# Substitutions in a minibinder directed at a Pseudonocardia amidase

The target was an amidase from an unclassified Pseudonocardia, possibly a single domain of the enzyme. Its site was a mostly helical surface, with aromatic and aliphatic side chains bordered by charged residues and a loop.

Target sequence: MSVITKLRSEVDVVLTRLAAARAAGLPYETYLHRAHLQDLMDTAARHGVDPDTWVDRSTLPLPTLTDP

Starting 83-residue minibinder: SIERARELLERGRRLLEEIKRGDEERIRELLEELKRVHIEEYKLSKELAGSPEAEAAAEIGRQMRPVAVSAYAVLDEVVAANN

Here is the predicted structure of the unmutated complex.
Amino acid sequence: MSVITKLRSEVDVVLTRLAAARAAGLPYETYLHRAHLQDLMDTAARHGVDPDTWVDRSTLPLPTLTDP
Amino acid sequence: SIERARELLERGRRLLEEIKRGDEERIRELLEELKRVHIEEYKLSKELAGSPEAEAAAEIGRQMRPVAVSAYAVLDEVVAANN
């Protein structure tokens, strides 16, 4: 399996985890999966992939942890 | 202090090793502890951001994140195996 195919698979998994954390109202898990997604997108860019072809950034929460 | 942040990273690493050996119930308990450890480190890194130790704190945060990611991945694998 190529690096790019593996990265795409990991992005899909993390998007699913992010969506589940958001739906459950879990702020820490939302932050964690959003930050992980950003790392994968940065890795994809280093391999010459435009991450915007994989992920619609306008749908994503901010990659920061907000404490009450 | 930066020394506290380093202690939190090491504690996170030890928790991950225990998580890798745990069953689902134990993993969930350890993840709650890891979450508390990570949140404390995150807050310390923000406090240190305006200090001479800011770069070292940022590096600790960069190392803490994959520890937490790996721990949650272990839980997901165990849950999938149980289903």
């Amino acid at each position: 399996m190529s690096v790019i195919t593996k990265l795409r698979s990991e992005v899909d998994v993390v998007l699913t985890r992010l969506a589940a954390a958001r739906a459950a109202g879990l702020p820490y898990e939302t932050y964690l999966h959003r930050a992980h997604l950003q790392d994968l997108m940065d890795t994809a860019a280093r391999h010459g992939v435009d991450p915007d072809t994989w992920v619609d950034r306008s749908t994503l929460p901010l990659p920061t942890l907000t404490d009450p | 202090s930066i020394e506290r942040a380093r202690e939190l990273l090491e504690r996170g690493r030890r928790l991950l090793e225990e998580i890798k050996r745990g069953d689902e119930e134990r993993i969930r308990e350890l993840l709650e502890e890891l979450k508390r450890v990570h949140i404390e480190e995150y807050k310390l890194s923000k406090e240190l951001a305006g200090s001479p130790e800011a770069e070292a704190a940022a590096e600790i945060g960069r190392q803490m994140r994959p520890v937490a990611v790996s721990a949650y991945a272990v839980l997901d694998e165990v849950v999938a195996a149980n289903n």

All structures and effects described here came from a predictive model, and binding was never measured.

Initially, binder helix 2 used K35, H38, I39 and Y42 to cover target Y28, Y31 and the loop residue L65. Binder helix 3 placed A68, V69 and Y72 around target L32, while its R65 and D76 formed salt bridges with target D39 and R17, respectively. Each round modified the incumbent, the best design up to that point, and was compared with it.

## Round 1: Y to W at position 42, R to W at position 65

The double tryptophan substitution was predicted to be deleterious. Binder W42 still lay against target Y31 and L65 but lacked the tyrosine's hydrogen bond to the L65 backbone. Binder W65 exchanged the salt bridge to target D39 for packing on Y31, L32 and A35, and binder Y72 lost target E29. Added bulk apparently did not repay the missing polar contacts, and the starting design was retained.

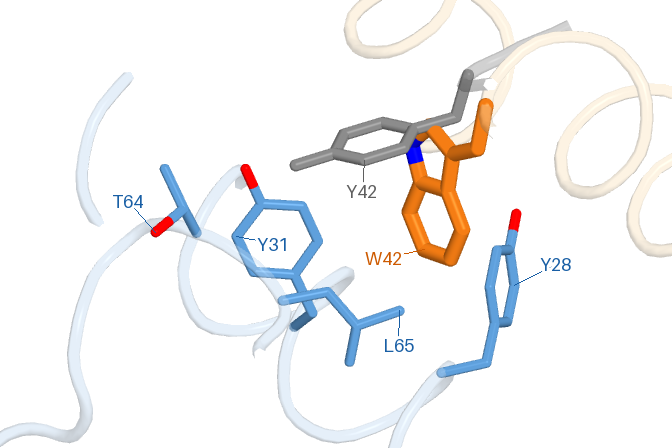
Y to W at binder position 42 beside target Y28, Y31, T64 and L65, with the old side chain gray, the new one orange and target residues blue. In every panel, a dashed line is a polar contact in that particular model; a bond that most other predictions lack is treated as absent in the text.

## Round 2: E to A at position 25, P to G at position 66

Predicted affinity increased, and this pair was carried forward. Neither position made steady target contact before or after, but binder R65 gained packing against target L32. Removing the adjacent proline may have relaxed helix 3, although that effect was not separated from the helix 2 substitution.

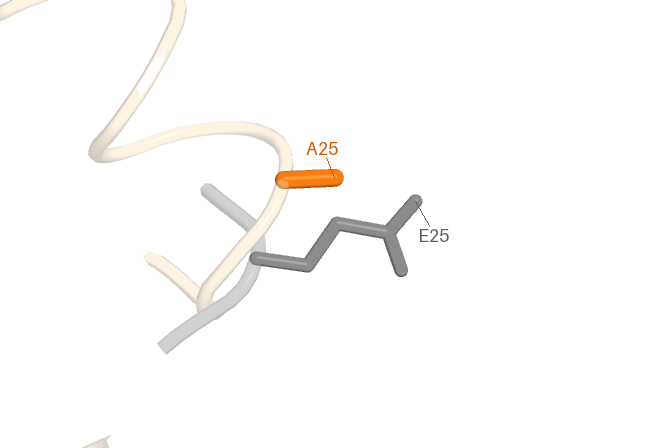
E to A at binder position 25, with no target residue close enough to draw.

## Round 3: Y to L at position 72, A to I at position 73

This variant scored below the incumbent and was dropped. Binder Y72 had packed against target Y28, E29 and L32 and hydrogen-bonded to E29. Leucine reached target H33 but gave up Y28 and the hydrogen bond, while binder I73 only grazed target R17 and H36. Helix 2 also lost some packing, which may have added to the cost.

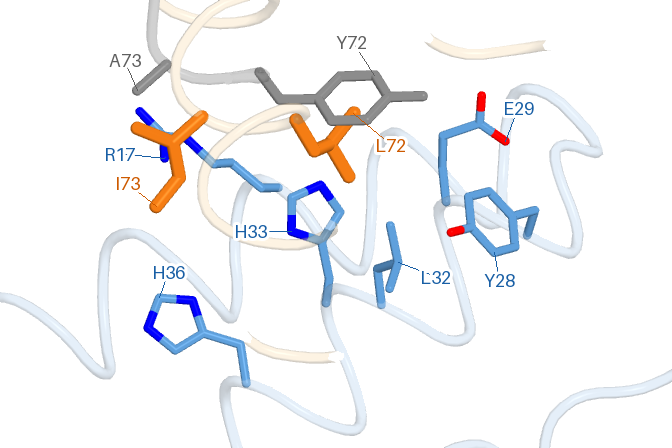
Y to L at binder position 72 and A to I at 73, with target R17, Y28, E29, L32, H33 and H36.

## Round 4: Y to N at position 42, Y to I at position 72

Replacing both tyrosines was predicted to diminish binding sharply, so the incumbent stayed. Binder N42 touched target L65 but lost Y31 and the backbone hydrogen bond. Binder I72 kept the tyrosine's packing partners without bonding to target E29. The tyrosines probably suited this surface because each combined a broad ring with a hydroxyl.

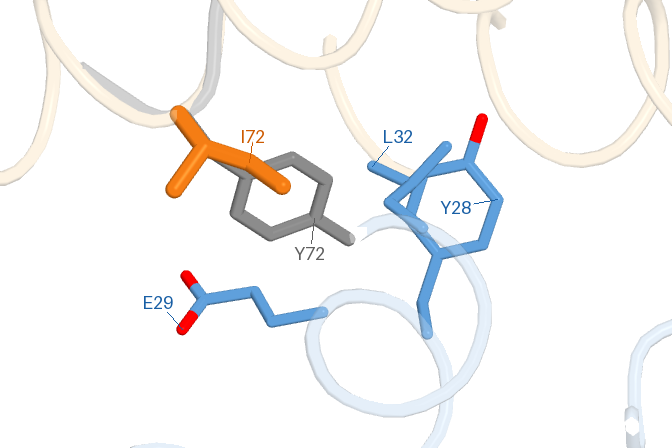
Y to I at binder position 72 near target Y28, E29 and L32, with the old binder superimposed on the new pose.

## Round 5: A to Q at position 68, Y to H at position 72

By the model, this design was much less likely to bind, and it was discarded. Binder Q68 kept alanine's contact with target L32 and added packing and a hydrogen bond to Y28. Binder H72, however, only brushed target E29 and L32. The loss of the tyrosine's contacts plausibly outweighed anything glutamine offered.

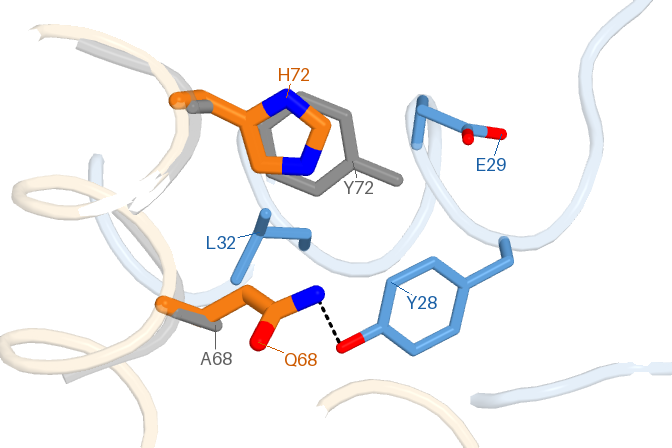
A to Q at binder position 68 and Y to H at 72, with target Y28, E29 and L32.

## Round 6: H to F at position 38, V to L at position 69

Predicted affinity decreased greatly, and neither substitution was kept. Binder F38 spread across target Y28, Y31 and L32 but could not reproduce histidine's hydrogen bond to Y28. Binder L69 retained target H36 and lost L32. Either loss could have been responsible.

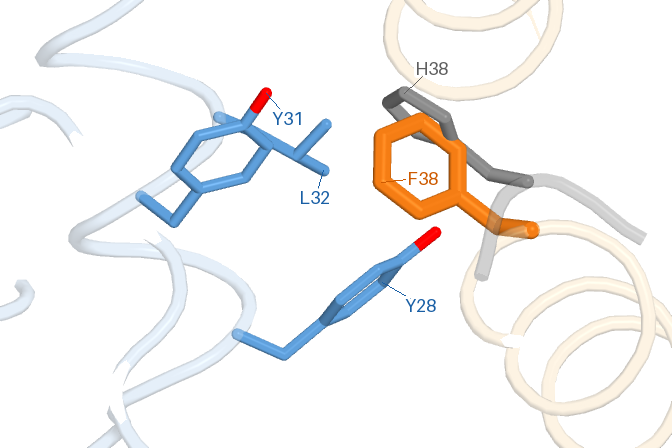
H to F at binder position 38, with target Y28, Y31 and L32.

## Round 7: Y to F at position 42, R to W at position 65

The pair scored far below the incumbent and was rejected. The model could not place this binder reliably, so its contacts were unknown. Chemically, the substitutions removed the hydroxyl that presumably bonded to the target L65 backbone and the charge that paired with target D39.

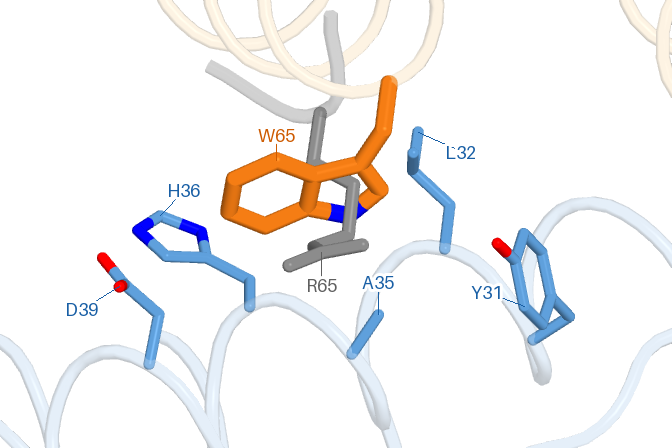
R to W at binder position 65, with target Y31, L32, A35, H36 and D39.

## Round 8: R to Q at position 62, A to P at position 68, D to S at position 76

Together these were predicted to be deleterious and were not adopted. Binder S76 lost the salt bridge to target R17, and binder Q62 lost a marginal contact with target D39. Binder P68 still met target L32, but proline may have strained helix 3, where R65 and Y72 both lost some packing.

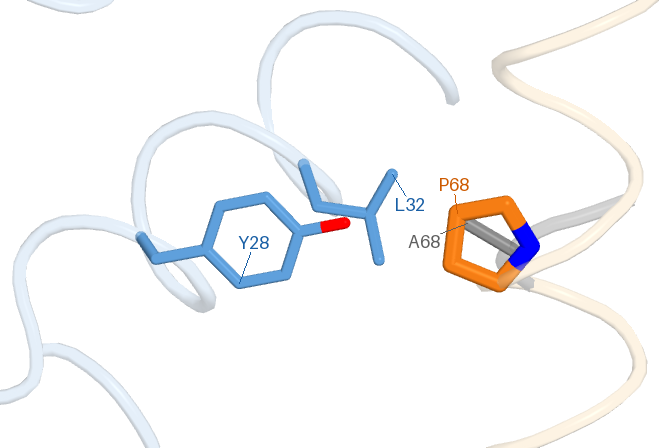
A to P at binder position 68, with target Y28 and L32.

## Round 9: R to F at position 65, V to A at position 69

The model rated this variant far less likely to bind, leaving the incumbent in place. No dependable binding arrangement emerged. Binder R65 had paired with target D39, and binder V69 had rested on target L32 and H36, so removing the charge while shrinking the valine may have left helix 3 poorly anchored.

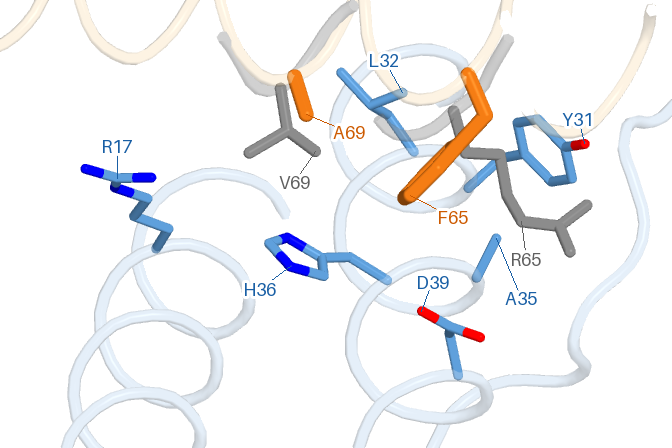
R to F at binder position 65 and V to A at 69, with target R17, Y31, L32, A35, H36 and D39.

## Round 10: Y to L at position 42, R to F at position 65, A to S at position 68

This combination was predicted to diminish binding and was set aside. Binder L42 kept target Y31 but released L65. Binder F65 packed broadly without a salt bridge to target D39, while binder S68 added a hydrogen bond to target Y28. Target E29 gained a salt bridge with binder K35 but also lay near the like-charged binder E32. The new contacts seemingly did not compensate for those lost.

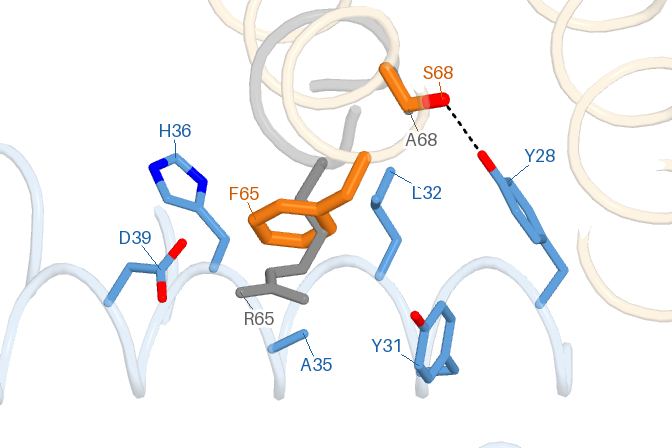
R to F at binder position 65 and A to S at 68, with target Y28, Y31, L32, A35, H36 and D39.

## Round 11: A to V at position 5

This single substitution was predicted to boost binding and joined the incumbent. Neither side chain at this helix 1 position steadily touched the target, so contacts did not explain the gain. Better packing within the binder was one possibility.

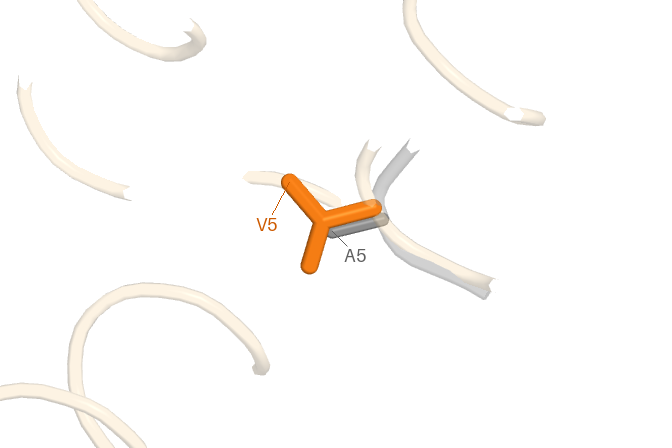
A to V at binder position 5, with no target residue near enough to show.

## Round 12: R to I at position 6, G to A at position 12, A to S at position 73

The set was predicted to be beneficial and gave a new incumbent. Binder A73 had only skimmed target R17, whereas the serine hydrogen-bonded to it. Binder positions 6 and 12 remained without steady target contact, though replacing glycine with alanine may have stabilized helix 1. No substitution could be credited individually.

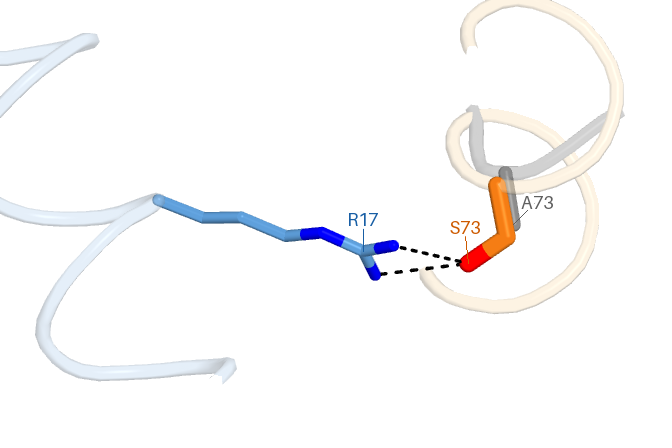
A to S at binder position 73, with target R17.

## Round 13: K to M at position 43, A to D at position 58

The pair was predicted to be neutral and was not retained. Binder positions 43, in helix 2, and 58, in helix 3, had no steady target contact in either form, which may explain why altering their charges mattered little.

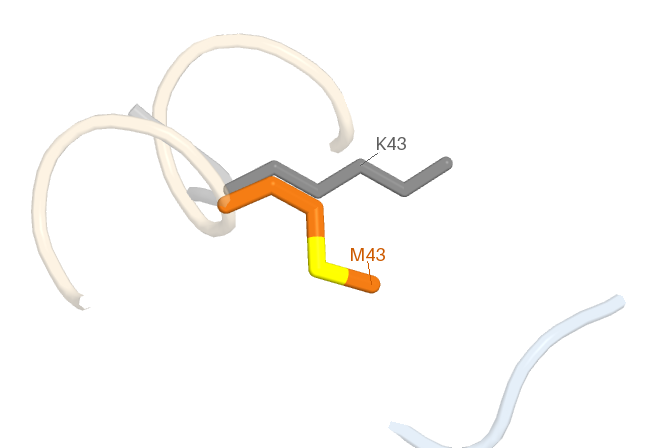
K to M at binder position 43, with no target residue in drawing range.

## Round 14: E to A at position 47, A to D at position 58

Predicted affinity was essentially unchanged, and the incumbent stood. The substitutions moved a negative charge from binder helix 2 to helix 3, with neither position engaging the target before or after.

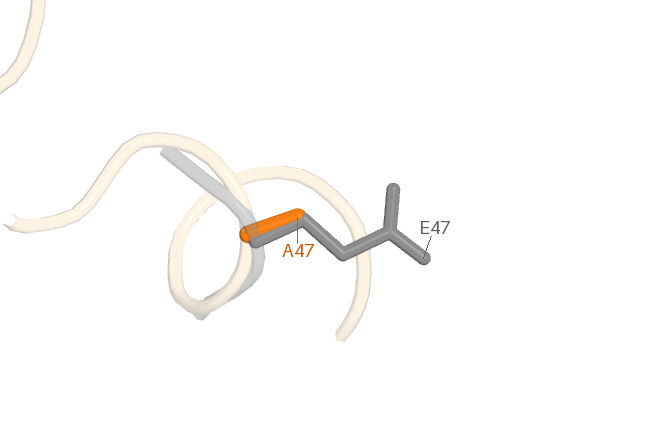
E to A at binder position 47, with no target residue close enough to appear.

## Round 15: K to M at position 43, G to A at position 66

This variant scored about level with the incumbent and did not replace it. Binder M43 stayed off the interface. Binder A66, normally a better helix former than glycine, gained only a glancing contact with target H36.

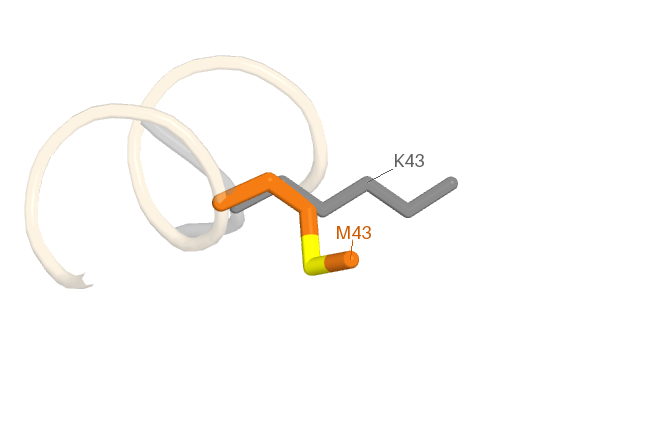
K to M at binder position 43, with no target residue near enough to draw.

## Round 16: K to M at position 43, A to D at position 58, V to A at position 79

By the model, this design was about as likely to bind as the incumbent, which was kept. Like the other two sites, binder position 79 in helix 3 lacked steady target contact with either side chain.

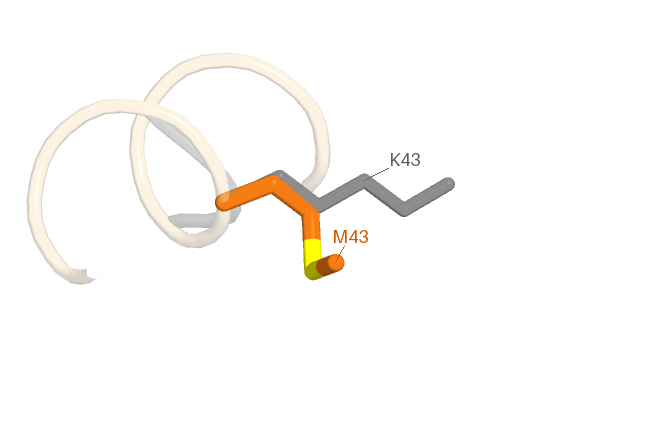
K to M at binder position 43, with no target residue close enough to include.

## The resulting design and the target's preferences

The best design came from round 12 and scored far above the start. It carried A to V at position 5, R to I at 6, G to A at 12, E to A at 25, P to G at 66 and A to S at 73.

Final sequence: SIERVIELLERARRLLEEIKRGDEARIRELLEELKRVHIEEYKLSKELAGSPEAEAAAEIGRQMRGVAVSAYSVLDEVVAANN

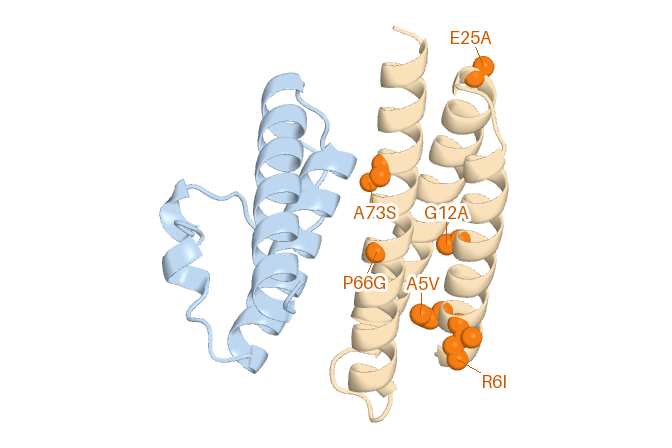
The final complex, with the target pale blue, the binder pale orange and side chains differing from the start as orange spheres.

The predictions favored a nonpolar patch over target Y28, Y31 and L32, edged with matched polar contacts. On binder helix 2, this meant K35 and I39 for packing, H38 hydrogen-bonded to target Y28, and Y42 hydrogen-bonded to the target L65 backbone. On binder helix 3, it meant compact A68 and V69 against target L32, a tyrosine at 72 bonded to target E29, and positive R65 paired with target D39, against which binder R62 also packed. Target R17 was met by the binder's small polar S73 and acidic D76.

The predictions disfavored every variant that replaced binder Y42, R65 or Y72, although these were always changed alongside other residues. They argued against trading hydrogen bonds or salt bridges for hydrophobic bulk, and possibly against proline within helix 3. The favored designs kept the original interface and changed mostly positions outside it.